Reading a Nanobody Interface on a DUF2087 Domain

The surface covered by this nanobody spans the end of a helix, a pair of strands and the neighboring loops of a DUF2087 domain-containing protein from the Terrabacteria group. Every structure and outcome here is computed rather than measured, with each effect obtained by comparing predicted complexes.

Target sequence: MAALYRARPNGRAPRRFEEKVLHDFLEDGRLKAIPRQRKKREVVLRHLAGKFEPGPSYTEKAVNEVLHRYHEDVATLRREMVGYGLLARLGSEYWRAQ

Starting nanobody: QVQLQESGGGLVQAGGSLRLSCAASGSISGFNKIGWYRQAPGKQRELLASINGYGYTYYADSVKDRFTISRDNAKNTVYLQINSLKPEDTAVYYCNSYRLVGPGEGESYWGQGTQVTVSS

Co-folded model of the target and the binder:
């Protein structure tokens, strides 16, 4: 019997899926495309949210500068991250929600 | 549904200190972010300090050496200690709290404000 899959502590199966998504959608640290499937898109967006500090507030320009390091369509990423609850927004102020 | 009430403002001489309080009508332990803002006449409201649900604090550069934010979850209250006050700190001070209520949805609550007036 061959082990086709190894479970890891903390329910690694969701983490193995996440690692595969990031491997498939990132190249040289940049996002190749925004995934069309919701489950894959959430993984990518959570990865990008991790590029923000959890304490500071950011202007929209500052959010765009962080995101532009990873993809050209910063407006879509920013809106999606707010929509997924990964960034929060109040007026022109953004911050890492999680 | 959550009401916020600021207090602790008043008239103070330059160099003085005040402790502002923001009392919430409900629990603050689940709030994503609670912040203090101020607005002087003719100016835009500006963020001064915030504390998030994980305990990270943020301070605007203009106040980071003089202001301290803290919270007391048992009293559902957030404080702003404001020291070394200057006439340019004169403003109405507001607290704001933000709660995530679902994916892409949040609720923002503002208090009525408390006046701080710093005389030279």
């Amino acid at each position: 019997m061959a082990a086709l899959y190894r479970a890891r502590p903390n329910g690694r199966a969701p983490r193995r899926f996440e690692e595969k998504v990031l491997h498939d959608f990132l190249e040289d640290g940049r996002l190749k495309a925004i995934p069309r499937q919701r489950k894959k898109r959430e993984v990518v967006l959570r990865h990008l949210a991790g590029k923000f500090e959890p304490g500071p507030s950011y202007t929209e320009k500052a959010v765009n500068e962080v995101l532009h390091r990873y993809h050209e369509d910063v407006a879509t990423l920013r809106r999606e991250m707010v929509g997924y609850g990964l960034l929060a927004r109040l007026g022109s102020e953004y911050w890492r929600a999680q | 549904q959550v009401q916020l009430q600021e207090s602790g403002g008043g008239l103070v001489q330059a160099g003085g200190s005040l402790r502002l309080s923001c009392a919430a009508s409900g629990s603050i332990s689940g709030f994503n972010k609670i912040g203090w803002y101020r607005q002087a006449p003719g100016k835009q409201r500006e963020l001064l300090a915030s504390i998030n649900g994980y305990g990270y604090t943020y301070y605007a550069d203009s106040v980071k050496d003089r202001f301290t934010i803290s919270r007391d979850n048992a009293k559902n209250t957030v404080y702003l200690q404001i020291n070394s006050l200057k006439p340019e700190d004169t403003a109405v001070y507001y607290c704001n709290s933000y709660r995530l209520v679902g994916p892409g949805e949040g609720e923002s609550y503002w208090g009525q404000g408390t006046q701080v007036t710093v005389s030279s």

Numbering runs sequentially along each chain, without an antibody scheme. Mutations are always in the binder, and each round is compared with the incumbent, the best design so far.

At the start, binder Lys33 forms a salt bridge with target Glu93, hydrogen-bonds to target Ser57 and lies against target Trp95. The binder's CDR2 covers the target's Pro54–Pro56 loop, while CDR3 reaches target Gly83, Ala88 and Trp95.

Would Tyr54→His/Tyr58→Arg bind better or worse than the starting design? Worse, by prediction. These CDR2 tyrosines rest on target Gln98 and Pro56, respectively, and the variant has no reliable placement. Aromatic rings stack well on proline, so lost packing may contribute, but the two effects cannot be separated.

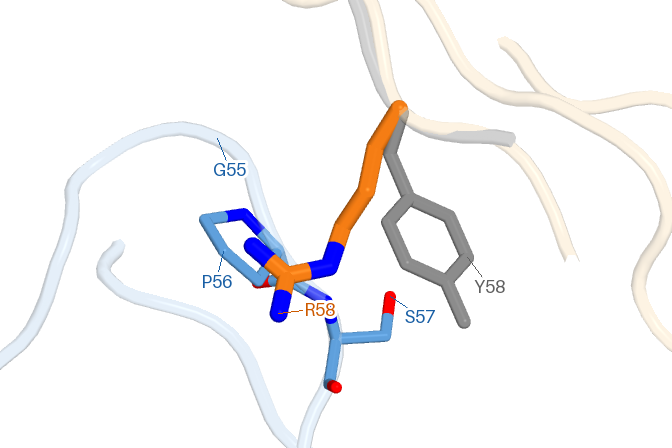
Tyr58→Arg is overlaid on the earlier pose near target Gly55, Pro56 and Ser57, with the old side chain gray, the new one orange and target residues blue. In every panel, a dashed line is a polar contact in that particular model; only those that persist from model to model count as bonds in the text.

What happens to binding with Lys33→Arg/Tyr58→His/Pro103→Gly/Gly106→Ala? Predicted binding increases, and this becomes the incumbent. In CDR1, Arg33 keeps all of the lysine's partners. In CDR3, Ala106 gains packing on target Trp95 and a backbone hydrogen bond with target Arg89, while Gly103 only grazes the surface. His58 gives up target Pro56.

As the pose shifts, binder Phe31 settles on target Pro54, Arg96 and Ala97, while binder Tyr37, Tyr54 and Tyr98 lose contacts with target Glu93, Gln98 and Ala88, respectively. Binder Gly104 now pairs with the backbone of target Val82 and Arg89. A better-seated CDR3 could explain the gain, though no single mutation can be credited.

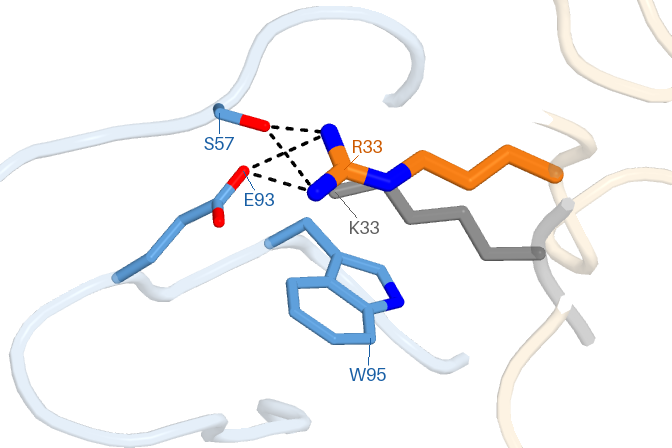
Lys33→Arg is shown with target Ser57, Glu93 and Trp95.

Does Tyr98→Gln/Gly104→Ser improve binding? No, predicted binding is far worse, and the pose becomes uncertain. Glutamine replaces a CDR3 ring that lies on target Trp95. Serine adds a side chain where the binder's backbone meets target Val82 and Arg89, a spot that may need glycine's small size or unusual flexibility.

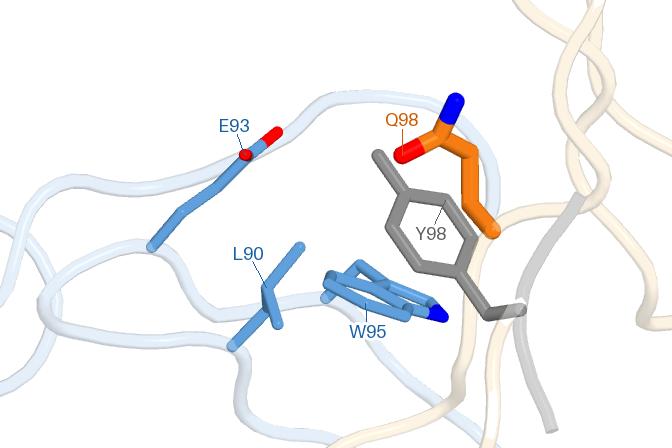
Tyr98→Gln is overlaid on the earlier pose near target Leu90, Glu93 and Trp95.

Should Arg33→Met/Tyr98→Leu be a concern for binding? Yes, it is predicted to weaken greatly, with no dependable pose. Both original residues touch target Trp95. The replacements are hydrophobic and could in principle do likewise, but methionine cannot form arginine's salt bridge with target Glu93, which is one plausible cost.

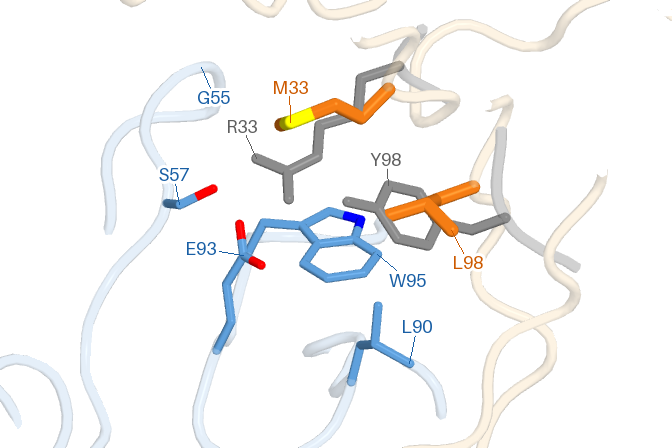
Arg33→Met/Tyr98→Leu is overlaid on the earlier pose near target Ser57, Glu93 and Trp95.

Is Arg33→Trp/Ser108→Arg likely to improve, impair or maintain binding? It is expected to impair it severely, and the binder cannot be placed with confidence. Tryptophan again removes the charge facing target Glu93. Arginine adds bulk at a CDR3 position that only brushes target Leu90, and evidently does not compensate.

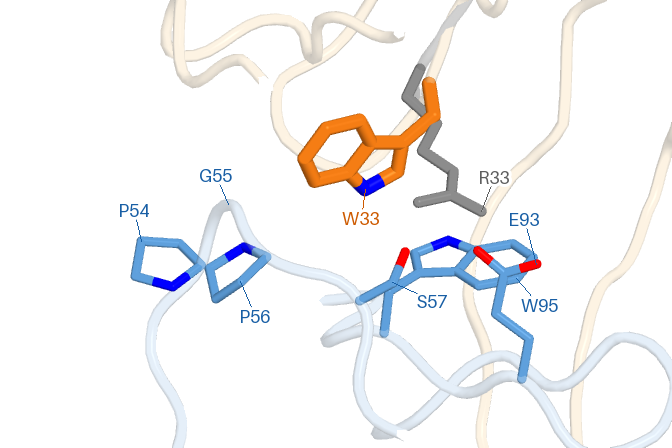
Arg33→Trp is overlaid on the earlier pose near target Ser57, Glu93 and Trp95.

Would Phe31→Thr/Asn52→Arg/Gly103→Ala/Gly104→Leu bind better or worse than the incumbent? The prediction is worse, in a shifted pose. Arg52 trades asparagine's bond to target Pro54 for hydrogen bonds to target Gly55, Pro56 and Ser57, plus packing on Trp95. However, Thr31 loses the phenylalanine's contacts, and Ala103 still only skims the target.

Leu104 rests on target Gly83 without the former backbone bonds. Binder Glu105 also loses its packing on target Val82 and its salt bridge with target Arg89. The new CDR2 contacts apparently cannot make up for these losses.

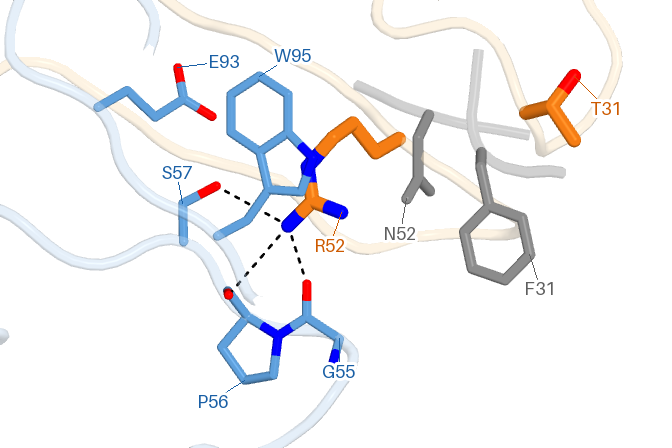
Asn52→Arg/Phe31→Thr is shown near target Gly55, Pro56, Ser57 and Trp95, with the old binder laid onto the new pose.

How does binding respond to Gly103→Asn/Ala106→Trp? It drops sharply in the prediction, and no clear pose emerges. Gly103 sits lightly by target Val82, Gly83 and Gly85, while Ala106 fits against target Trp95 and bonds to the Arg89 backbone. Larger residues may crowd this close approach.

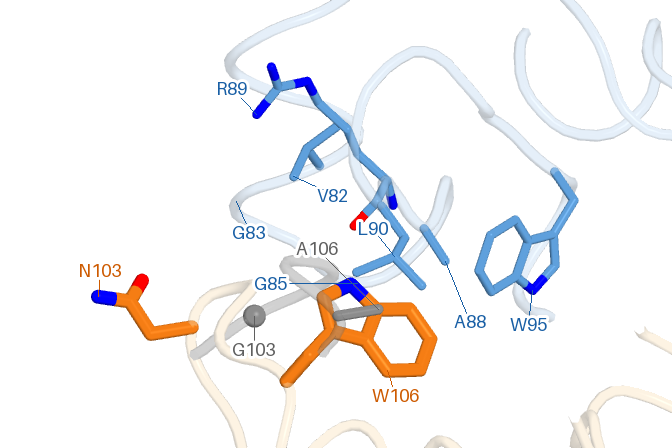
Ala106→Trp/Gly103→Asn is shown with target Val82, Gly83, Arg89 and Trp95.

Does Tyr54→Phe/Gly104→Tyr strengthen binding? No, it is computed to be much weaker, without a trustworthy pose. Binder Tyr54 has no stable contact in the incumbent and loses only a hydroxyl. Suspicion therefore falls on the ring at 104, which could obstruct backbone pairing with target Val82 and Arg89.

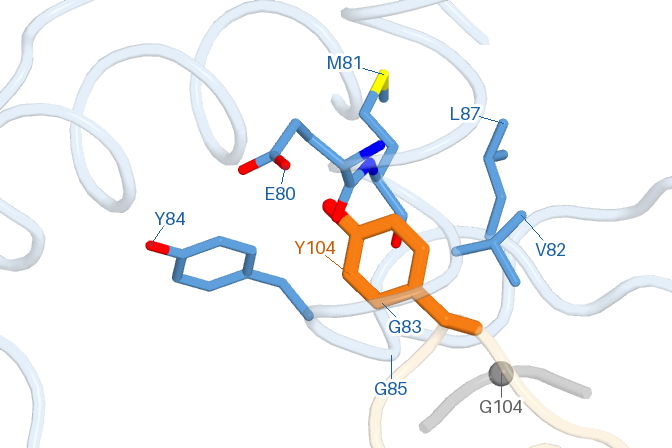
Gly104→Tyr is overlaid on the earlier pose near target Val82, Gly83 and Gly85.

Is Phe31→Lys/Asn52→Asp/Tyr56→Phe/Gly104→Arg a risk to binding? Yes, a large loss is predicted, and the placement is unresolved. Lysine replaces a ring packed near the target's C-terminus, aspartate cannot donate asparagine's hydrogen bond to target Pro54, and phenylalanine keeps the ring that lay on target Gly55. Gly104 is lost again, but blame cannot be assigned among so many changes.

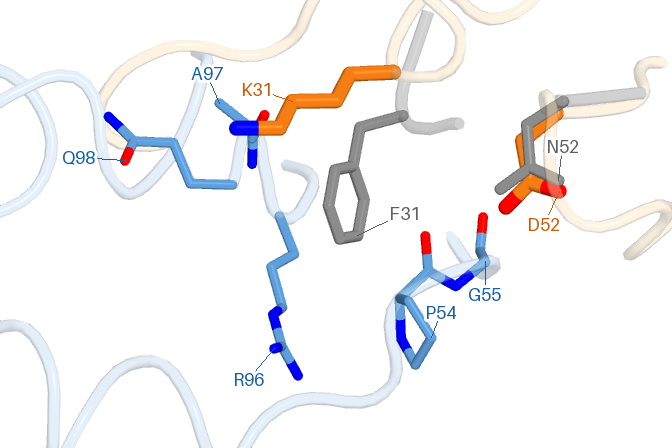
Phe31→Lys/Asn52→Asp is overlaid on the earlier pose near target Pro54, Arg96 and Ala97.

Will Phe31→Ile/Ala106→Asp improve, impair or maintain binding? A heavy impairment is predicted, with no convincing pose. Isoleucine stays hydrophobic but lacks the flat ring that covers target Pro54, Arg96, Ala97 and Gln98. Aspartate puts a charge where alanine's methyl meets target Trp95, and shielding that charge from water is probably costly.

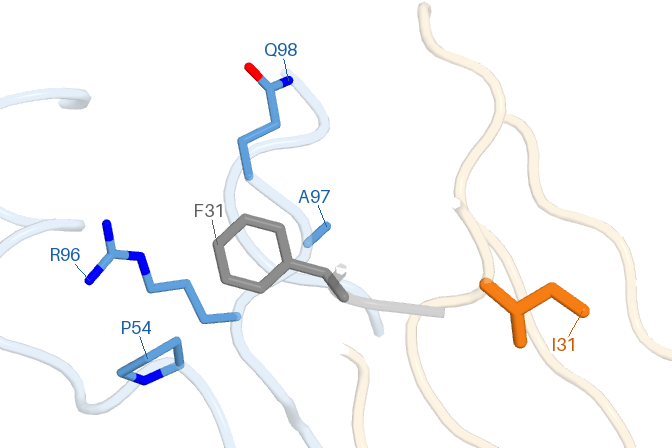
Phe31→Ile is overlaid on the earlier pose near target Pro54, Arg96, Ala97 and Gln98.

Would Glu105→Tyr/Ala106→Asp fare better or worse than the incumbent? Far worse, according to the model, which finds no secure placement. Tyrosine removes the acid paired with target Arg89 and changes the side chain lying on target Val82. Having an acid one position along does not rescue the design, perhaps because it faces target Trp95.

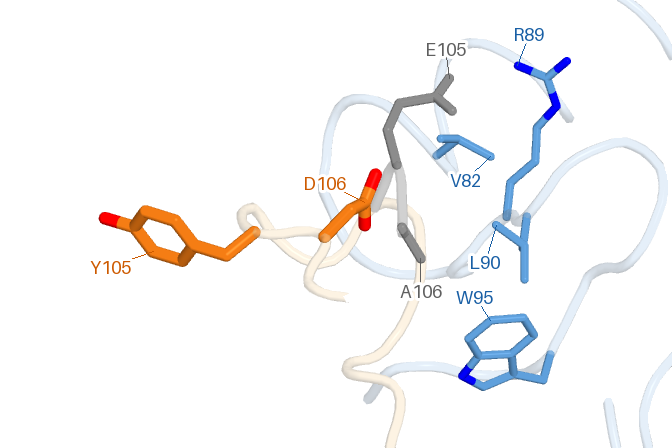
Ala106→Asp/Glu105→Tyr is overlaid on the earlier pose near target Val82, Arg89 and Trp95.

What does Arg33→Asn/Gly104→Gln do to binding? Predicted binding falls steeply, leaving the pose in doubt. Asparagine is neutral and probably too short to span target Ser57, Glu93 and Trp95 as arginine does. Glutamine may meanwhile disturb the backbone bonds to target Val82 and Arg89.

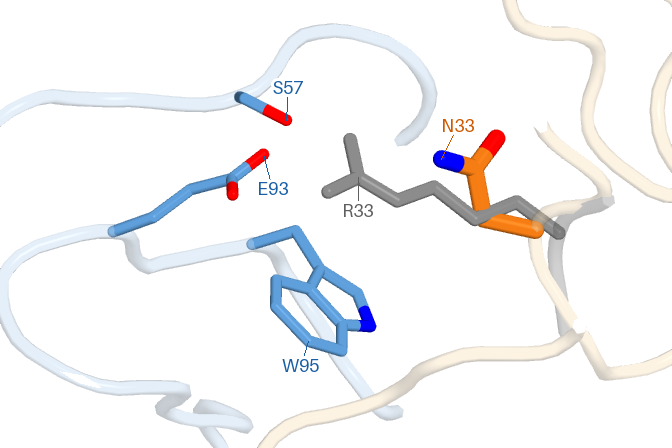
Arg33→Asn is overlaid on the earlier pose near target Ser57, Glu93 and Trp95.

Does Phe31→Asn/Tyr56→Thr/Tyr98→Gly/Gly104→Asp help binding? No, the prediction is far worse and offers no firm pose. The variant strips away the rings lying on target Pro54, Gly55 and Trp95 and replaces the CDR3 glycine with an acid. Any of these changes could contribute.

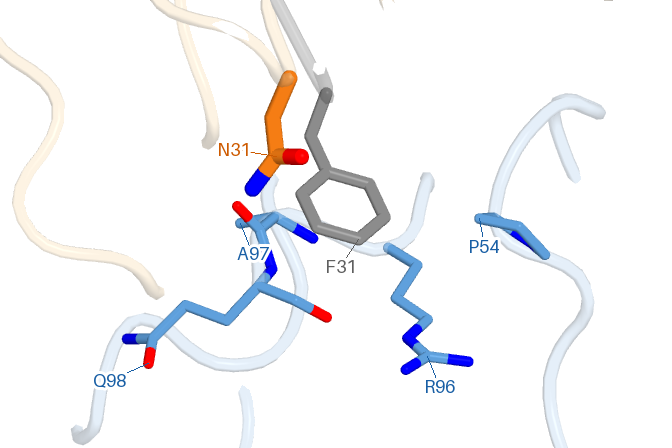
Phe31→Asn is overlaid on the earlier pose near target Pro54, Arg96, Ala97 and Gln98.

Should Asn52→Asp/Tyr98→Ala be a concern for binding? No, it is predicted to enhance it, and both mutations join the incumbent. Asp52 loses the bond to target Pro54, while Ala98 still touches target Trp95. Binder Asn32 regains a hydrogen bond it had at the start, to target Trp95, and binder Ser108 packs on target Leu90. Binder Phe31 lets go of target Pro54, Arg96 and Ala97.

So neither Tyr98's ring nor those Phe31 contacts are indispensable. Alanine may give the binder room to settle, though the pair is not separated. Earlier losses with Gln, Leu or Gly at 98, or Asp at 52, may owe much to accompanying changes at 33 or 104.

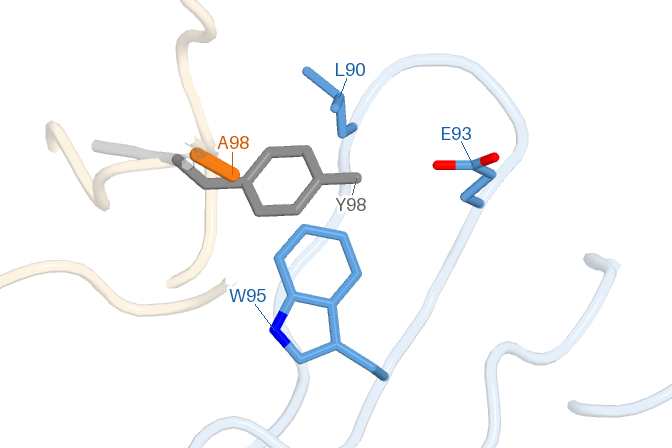
Tyr98→Ala is shown with target Leu90, Glu93 and Trp95.

Is Arg33→Asp/Asp52→Asn likely to improve, impair or maintain binding? The model expects a severe impairment and cannot settle on a pose. Position 52, currently without a lasting contact, merely reverts to a residue that earlier incumbents carried. The likelier cause is Asp33, which sets a negative charge opposite target Glu93 and shortens the side chain covering target Trp95.

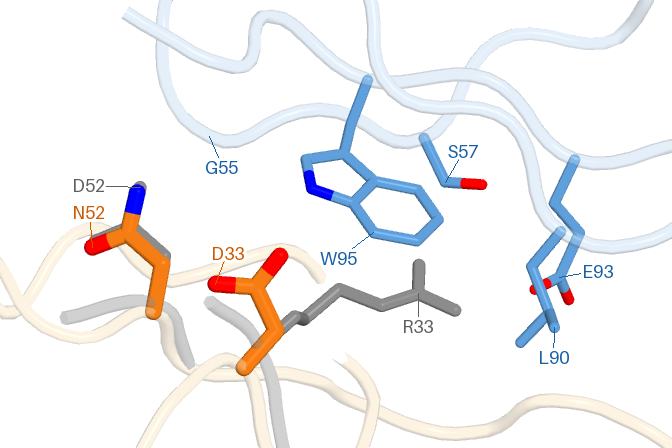
Arg33→Asp/Asp52→Asn is overlaid on the earlier pose near target Ser57, Glu93 and Trp95.

Would Asn32→Glu/Gly104→Asn bind better or worse than the incumbent? Much worse, by prediction, with an uncertain placement. Glutamate replaces the CDR1 residue bonded to target Trp95. Asparagine can adopt some of glycine's backbone shapes, so if 104 is responsible, space beside target Val82 and Arg89 may be the limit.

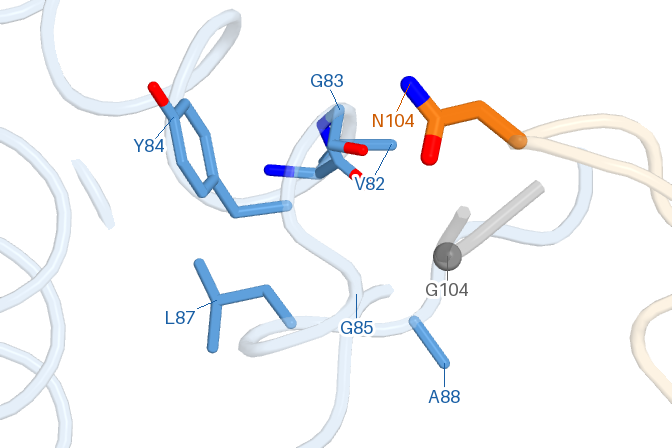
Gly104→Asn is overlaid on the earlier pose near target Val82, Gly83 and Leu87.

What becomes of binding with Asn96→Ser/Gly104→Met? It decreases greatly in the prediction, and the binder adopts a different pose. Neither new residue holds on to the target. Binder Asn96 had only a glancing contact with target Leu90, so losing Gly104's backbone bonds seems the more probable cause.

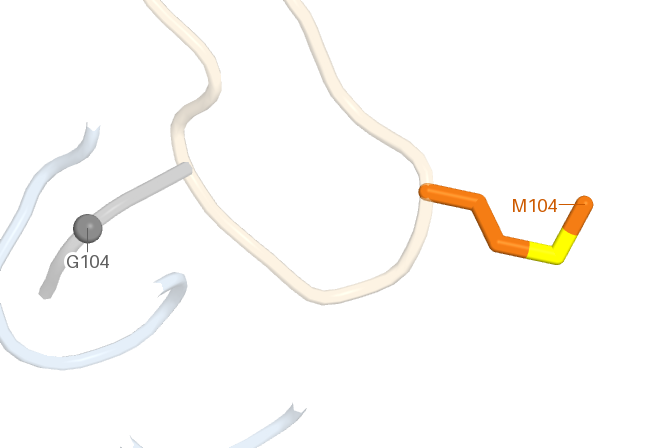
Gly104→Met is shown with the old binder laid onto the new pose, with no target residue near enough to draw.

Does Gly30→Ser/Asn32→Asp improve binding? Yes, predicted binding improves, and both CDR1 mutations are kept. Position 30 has no steady contact before or after, and Asp32 gives up the bond to target Trp95. Elsewhere, framework Tyr37 gains packing on target Glu93, binder His58 hydrogen-bonds to the target Ser57 backbone, and binder Ala106 leaves target Trp95. The mutated residues' own contacts do not explain the gain, which may be indirect.

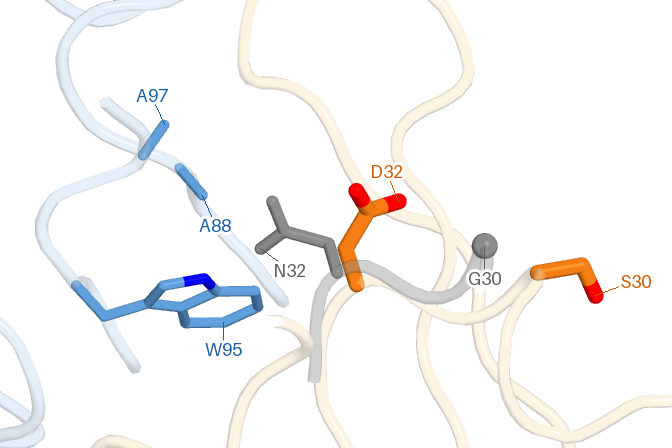
Asn32→Asp/Gly30→Ser is shown with target Ala88, Trp95 and Ala97.

This design is the best overall, carrying Gly30→Ser/Asn32→Asp/Lys33→Arg/Asn52→Asp/Tyr58→His/Tyr98→Ala/Pro103→Gly/Gly106→Ala. It is predicted to bind far better than the start, with moderate confidence in the modelled interface.

Final nanobody: QVQLQESGGGLVQAGGSLRLSCAASGSISSFDRIGWYRQAPGKQRELLASIDGYGYTHYADSVKDRFTISRDNAKNTVYLQINSLKPEDTAVYYCNSARLVGGGEAESYWGQGTQVTVSS

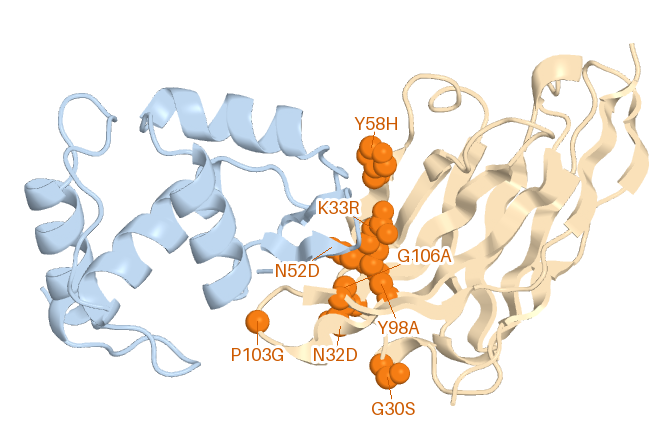
The final complex shows the target in pale blue, the binder in pale orange and side chains that differ from the start as orange spheres.

What, then, does this target want? The predictions favor a long, positive side chain at binder position 33, pairing with target Glu93 and lying on target Trp95, with framework Tyr37 also bonding to Glu93. In CDR3 they favor glycine at 104 and alanine at 106 for backbone pairing with target Val82 and Arg89, and glutamate at 105 for the salt bridge with Arg89. Around these, binder Leu100 packs on target Ala88, binder Ala106 and Ser108 on target Leu90, and the rings of binder Tyr56 and His58 on target Pro54 and Pro56. Alanine suffices at binder position 98.

The predictions argue against neutral or acidic residues at 33, any side chain at 104, and bulk or negative charge at 106. Every such variant fared worse, although each also carried other mutations, so these warnings rest on recurring patterns and not on isolated tests.